Scientist: What is the starting design, and how does it sit? The target is a GAD-related domain-containing protein from Alphaproteobacteria, possibly just one domain of it.

Target: MNDEIGVDFSGMNLQDYGPTDRSHPFDDILDVLGPMDFVEPVSQSEAERYRGRLPDGLLDFWVKNGRGALLQGYAWLCDPELLRPVLEAVFEGDPEYSADEFDCYIYAYDGRIQAWSAKNQACEIDLTAFDNATVDVHGPEPLPDVQFGTMTPDFFVAHYLRNRGYNLARDMDEEYTDYHLFTSASNRLGRLEPGEIFGFFPSRQMGGEGYPEDMRKVKIVEHLLFHAQLDRATLIGWEPIPDGGGLRRPVPIRKVGQQGE

Starting 84-residue minibinder: PGEMFELLLALIKIVIKYLEGVPDVAQKFADLLDDLENNPDDYNPLETLKKLSRLSKVVAEDVPDPQKSQDGQYMVDEVKNLVF

A model of the two together, with the target as the first chain:
Amino acid sequence: MNDEIGVDFSGMNLQDYGPTDRSHPFDDILDVLGPMDFVEPVSQSEAERYRGRLPDGLLDFWVKNGRGALLQGYAWLCDPELLRPVLEAVFEGDPEYSADEFDCYIYAYDGRIQAWSAKNQACEIDLTAFDNATVDVHGPEPLPDVQFGTMTPDFFVAHYLRNRGYNLARDMDEEYTDYHLFTSASNRLGRLEPGEIFGFFPSRQMGGEGYPEDMRKVKIVEHLLFHAQLDRATLIGWEPIPDGGGLRRPVPIRKVGQQGE
Amino acid sequence: PGEMFELLLALIKIVIKYLEGVPDVAQKFADLLDDLENNPDDYNPLETLKKLSRLSKVVAEDVPDPQKSQDGQYMVDEVKNLVF
Repeated sequence: MNDEIGVDFSGMNLQDYGPTDRSHPFDDILDVLGPMDFVEPVSQSEAERYRGRLPDGLLDFWVKNGRGALLQGYAWLCDPELLRPVLEAVFEGDPEYSADEFDCYIYAYDGRIQAWSAKNQACEIDLTAFDNATVDVHGPEPLPDVQFGTMTPDFFVAHYLRNRGYNLARDMDEEYTDYHLFTSASNRLGRLEPGEIFGFFPSRQMGGEGYPEDMRKVKIVEHLLFHAQLDRATLIGWEPIPDGGGLRRPVPIRKVGQQGE
Repeated sequence: PGEMFELLLALIKIVIKYLEGVPDVAQKFADLLDDLENNPDDYNPLETLKKLSRLSKVVAEDVPDPQKSQDGQYMVDEVKNLVF
């Protein structure tokens, strides 16, 4: 165990993460992001339970490397069963999406989660955002556009993992960014451990300012279940921008879990 | 380089085309494109993202049509999400 109680990125080049290799998109993830902490080994038989649900490359990554904390706890590759109760609360009663089609494979230091569905592709859930929780589902339509090429599931997930370093570092010169929130909270409270996140008190949904001083260590499942029960998330969809060459804009659709049509 | 750099260049060209009716703004994206194309060995993703963020503010401030301004900003956001 290191004597430091916080996080230290001084020995890392967070600004140069290089491109994702579409032929072997998972091969250098840990070279780019550094080794994981709190590694949980994953057997082939455990990984096979998710065959056809999660991208093959992610399952192979699990068997080779395990699951654990990336970037000293900024992001966490997790057992999808950890957050199953949260998905069940979020999608309860929804006429279009079933919680059991999604697997949460990674969560961030502040409780944002990324799930995957073979039917609906990426799903980002942010239950602790300012004002209103959101659920952002990318499918069922594939990302349209022959100009961009169609992203494979392996490429999308590997690229997402690789980008955690970039997302941590972006705007690091500015206050109240992920860099400042995560490093300030970690240095004040100690590093996150498995199943922990930094939650805001008062919550940003209830008018909190989102300062690093407002953050506390909380257990992710309990914290996110509390937020999922407070307010229904807004479902975010994506539509092509007219004359936008296939680039898209986010649109609010409805509340998740409301009113079957 | 690789596929992500080439994708970035292609997406910037799409933004330039979209903004052709506002030539002063389109030129700022064209200047970024020219710098990237002419200096690929100097490519720095974080610096490029910062430039895109500044250009998104230029779109917000200098594109007169409110819908085109908002959609232009979303296009820059999608470029950032697809590449970075």

Colleague: All structures and binding effects here are computed rather than measured. The binder's helix 1 lies against the target's R22, F148, F155 and H159 and reaches the loop around I241 and L247. Helix 3 meets the target's Q15, R170 and D173. Helix 4 runs along that same loop and the target's strand from R248 to P250.

Scientist: What does the binder swap pair I14M/D71S do?

Colleague: It scores far below the starting design. I14 packs against the target's L247, while D71 touches I241 and forms a salt bridge with R249. Serine cannot supply that charge, but the candidate has no reliable pose, and the pair alone doesn't show which swap matters.

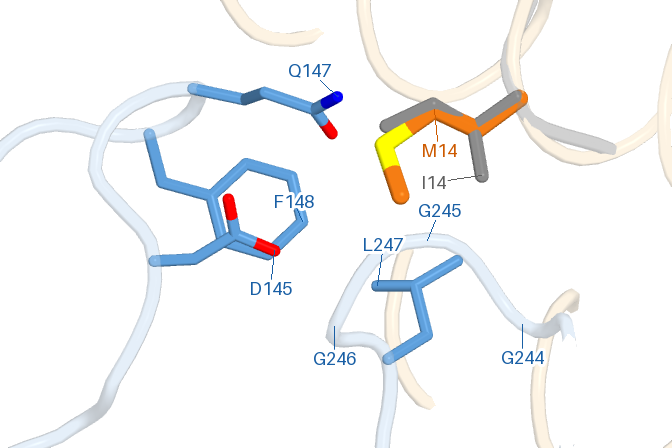
I14M overlaid on the earlier pose near target F148 and L247, with the old side chain gray, the new one orange and target residues blue. Dashes in these pictures mark polar contacts in a single prediction; the discussion ignores those that don't recur across predictions.

Scientist: And M75R?

Colleague: It is a much poorer predicted binder. In helix 4, M75 rests against the target's I241, G244 and L247. Arginine presumably brings an unwelcome charge to this greasy patch, and no convincing pose emerges.

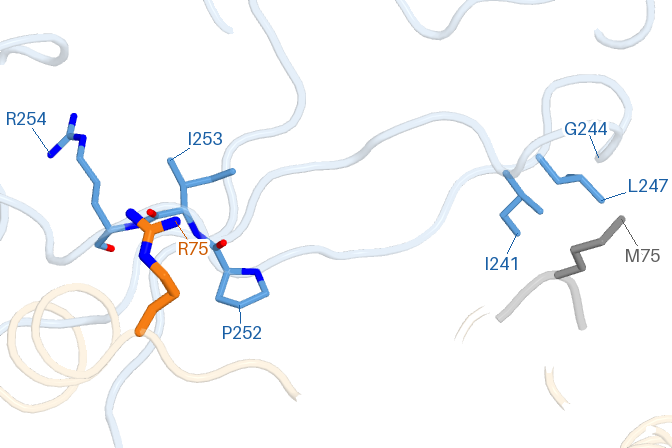
M75R overlaid on the earlier pose, with target I241, G244 and L247.

Scientist: How does D71A fare?

Colleague: It is predicted to be strongly deleterious, leaving the binder's placement uncertain. Alanine removes the carboxylate that pairs with the target's R249, which suggests that the salt bridge helps seat helix 4.

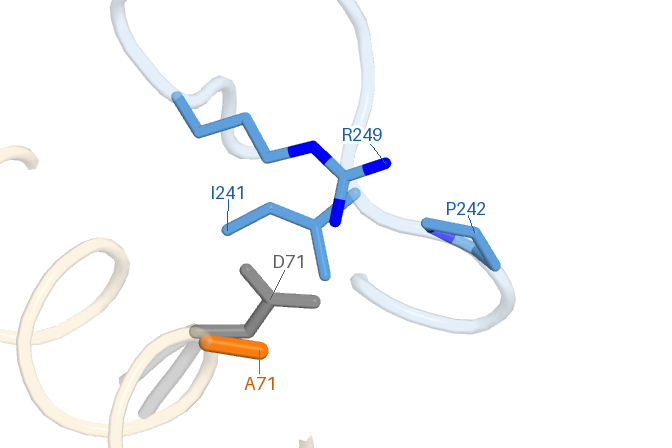
D71A overlaid on the earlier pose, with target I241, P242 and R249.

Scientist: What about D71M?

Colleague: This also scores far below the start, without a dependable pose. Methionine could in principle pack on the target's I241, but it offers R249 no charge. Every replacement for D71 loses the acid, the likely common cause.

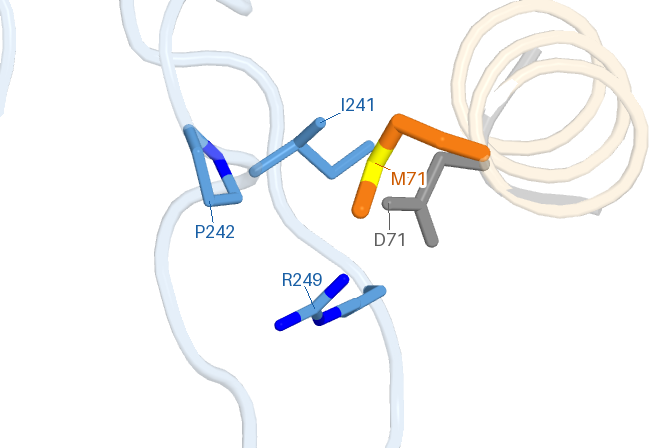
D71M overlaid on the earlier pose, with target I241, P242 and R249.

Scientist: What happens with Y74G?

Colleague: The candidate is a far poorer predicted binder. Y74 lays its ring against the target's R249 and P250. Glycine removes that surface and may also loosen helix 4, though no trustworthy pose is available to check.

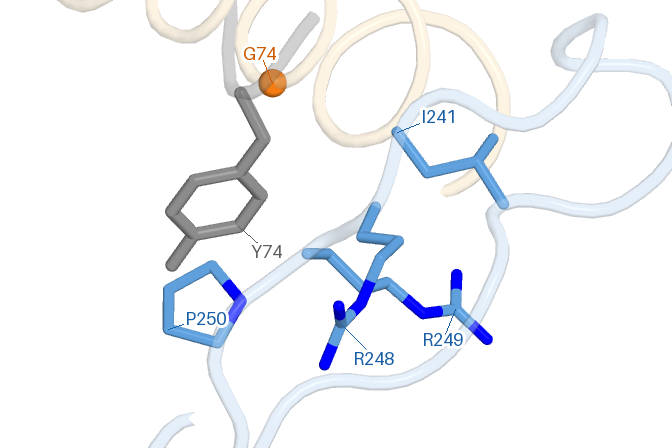
Y74G overlaid on the earlier pose, with target R249 and P250.

Scientist: And Q67Y, in the same helix?

Colleague: It is predicted to be highly deleterious. Q67 only grazes the target's R249, and the tyrosine version has no clear placement. So light a contact doesn't explain so large a drop.

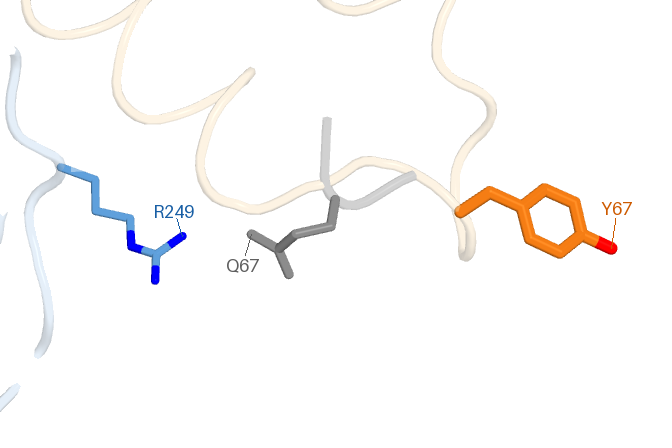
Q67Y overlaid on the earlier pose, with target R249.

Scientist: What does F84Q do at the binder's tail?

Colleague: It scores far below the start, with no settled pose. F84 hydrogen-bonds to the target's N163 through its backbone, which glutamine could also do. The ring may help position the tail, but the contacts don't establish that.

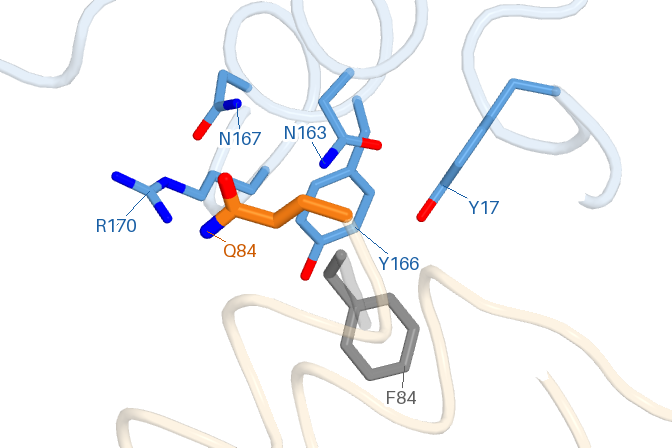
F84Q overlaid on the earlier pose, with target N163, Y166 and N167.

Scientist: How about P45L?

Colleague: That makes a much poorer predicted binder, again without a credible pose. P45, in helix 3, packs on the target's Y17. Leucine is hydrophobic too, so proline's compact shape or backbone rigidity may be what counts. The starting design remains the best design so far.

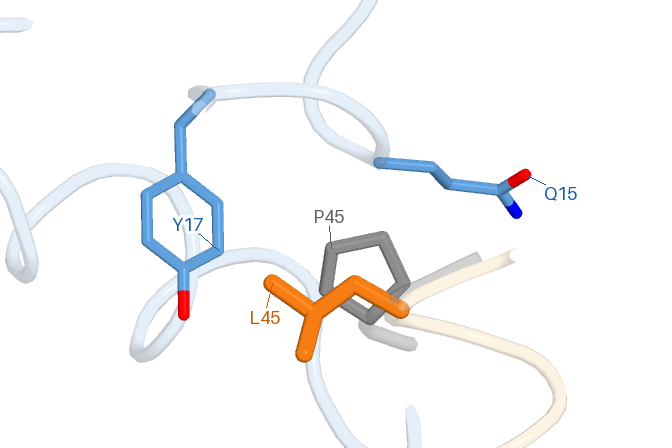
P45L overlaid on the earlier pose, with target Q15 and Y17.

Scientist: And E6M?

Colleague: It scores above the start and is carried forward. In helix 1, E6 makes no lasting contact, whereas M6 packs on the target's F148. A flexible, sulfur-bearing side chain suits an aromatic face, and probably extends the hydrophobic patch that the binder's L7 already forms there.

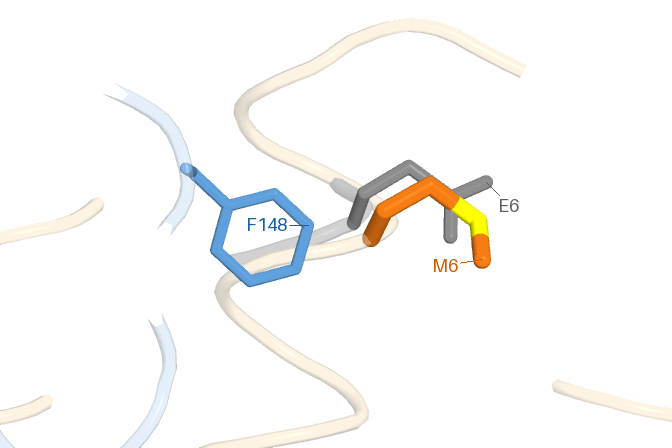
E6M, with target F148.

Scientist: With M6 in place, what does E78M/L82S do?

Colleague: The pair is predicted to be strongly deleterious. In helix 4, E78 packs on the target's L247 and R248, bonding to both the backbone and the charged side chain of R248. L82 packs on the target's L143. The swaps remove a polar head and a hydrophobic contact together, and no reliable pose remains, so neither can be singled out.

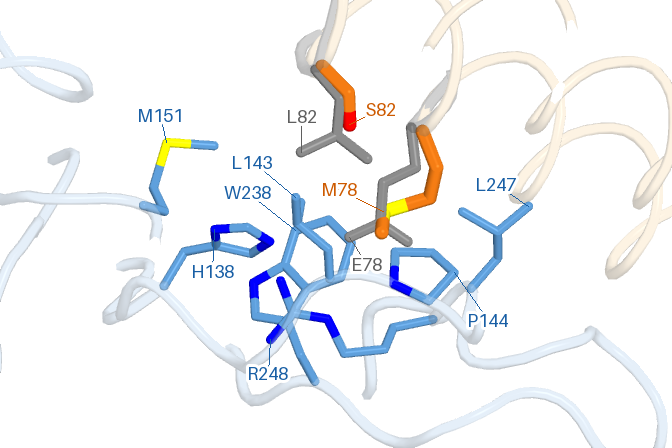
E78M/L82S overlaid on the earlier pose, with target L143, L247 and R248.

Scientist: And E78G?

Colleague: It scores far below the best design so far. G78 holds no steady contact, so the packing and bonds to the target's R248 vanish. The binder shifts: L49 moves from the target's R170 to Y166, while P45 leaves Y166 and L46 leaves A169. Position 78 seems to help fix the whole pose.

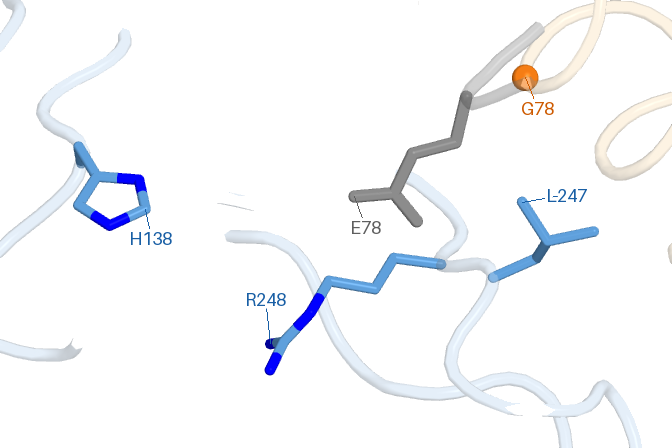
E78G, with target L247 and R248.

Scientist: How does Y74M do?

Colleague: It is a far poorer predicted binder, with an uncertain pose. Methionine keeps some bulk, yet fares badly as glycine does. The target's R249 and P250 seem to prefer tyrosine's flat ring.

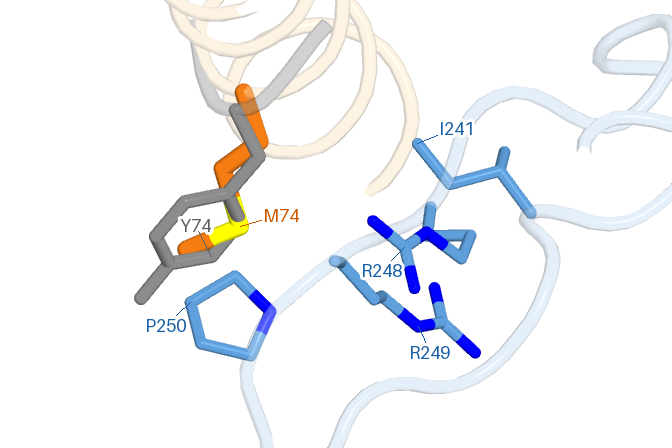
Y74M, with target R249 and P250.

Scientist: What about M4L/Y74M?

Colleague: This too scores far below the best design so far and lacks a dependable pose. M4, in helix 1, packs on the target's F155 and H159. Since Y74M alone causes a large drop, we learn only that leucine at position 4 doesn't rescue it.

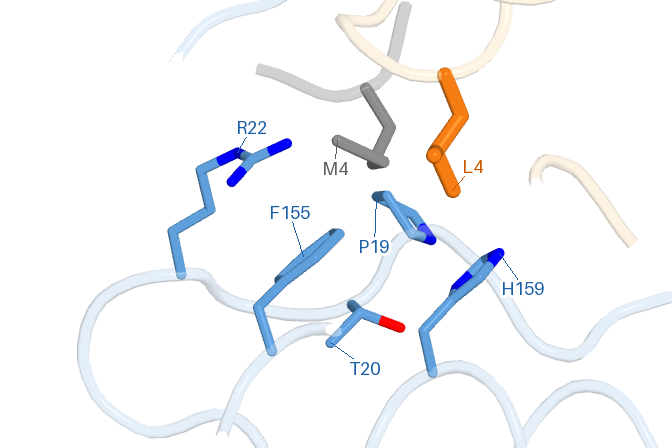
M4L, with target R22, F155 and H159.

Scientist: And L49F/L82Y?

Colleague: The pair is predicted to be beneficial and joins M6 in the best design so far. In helix 3, F49 keeps leucine's contact with the target's R170, now offering a ring to the arginine. Y82 retains the target's L143, adds M151 and L247, and hydrogen-bonds to R248 and, through its backbone, H159. Elsewhere, the binder's L11 gains L143 and L46 loses A169. Tyrosine's mix of ring and hydroxyl looks well suited to this partly polar site, but neither swap is tested alone.

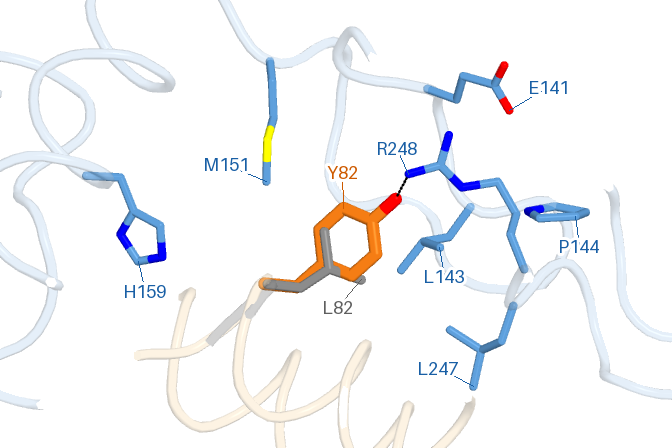
L82Y, with target L143, M151, H159, L247 and R248.

Scientist: What does E78Q do on that background?

Colleague: It gives a better predicted binder and is kept. Q78 gives up the salt bridge with the target's R248 but retains the packing on it and the hydrogen bond to its backbone. It also touches L247 in place of W238. Helix 3 gains contacts with the target's G18, A169 and R170, while the binder's A10, L11 and D71 lose packing on V146, L143 and R249, respectively. Reach and hydrogen bonding, which glycine lacks, appear to matter more here than charge.

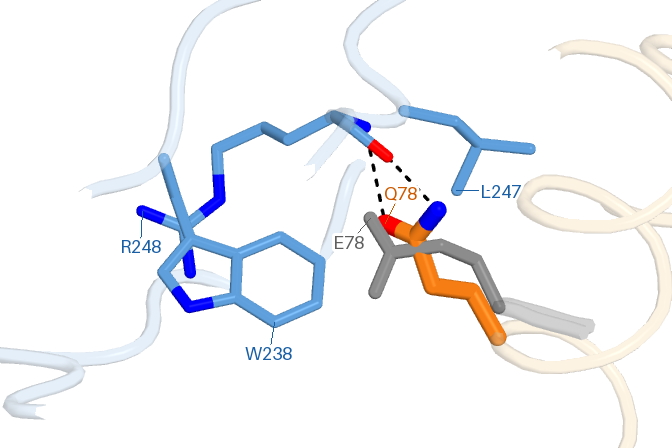
E78Q, with target W238, L247 and R248.

Scientist: Which design comes out best overall?

Colleague: The one carrying E6M/L49F/E78Q/L82Y. It is a far better predicted binder than the start, with a confidently modelled interface in which Y82's side chain now hydrogen-bonds to the target's E141.

Final design: PGEMFMLLLALIKIVIKYLEGVPDVAQKFADLLDDLENNPDDYNPLETFKKLSRLSKVVAEDVPDPQKSQDGQYMVDQVKNYVF

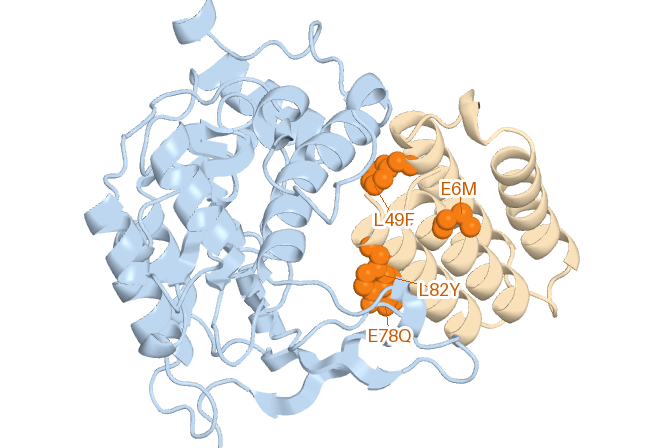
The whole final complex, with the target pale blue, the binder pale orange and side chains that differ from the start as orange spheres.

Scientist: So what does this target want from a binder?

Colleague: The predictions favor a helix 4 closely matched to the target's loop and strand: an acid at 71 for R249, an aromatic ring at 74 for R249 and P250, methionine at 75 for I241 and L247, and glutamine at 78 for the backbone of R248. In helix 1, they favor hydrophobic side chains at 6 and 7 against the target's F148. As a pair, phenylalanine at 49 and tyrosine at 82 suit the target's R170 and the patch around L143.

They also favor keeping the binder's P45, Q67 and F84, though the reasons are less clear. Avoid removing the acid at 71 or the ring at 74, putting arginine at 75, or cutting 78 down to glycine.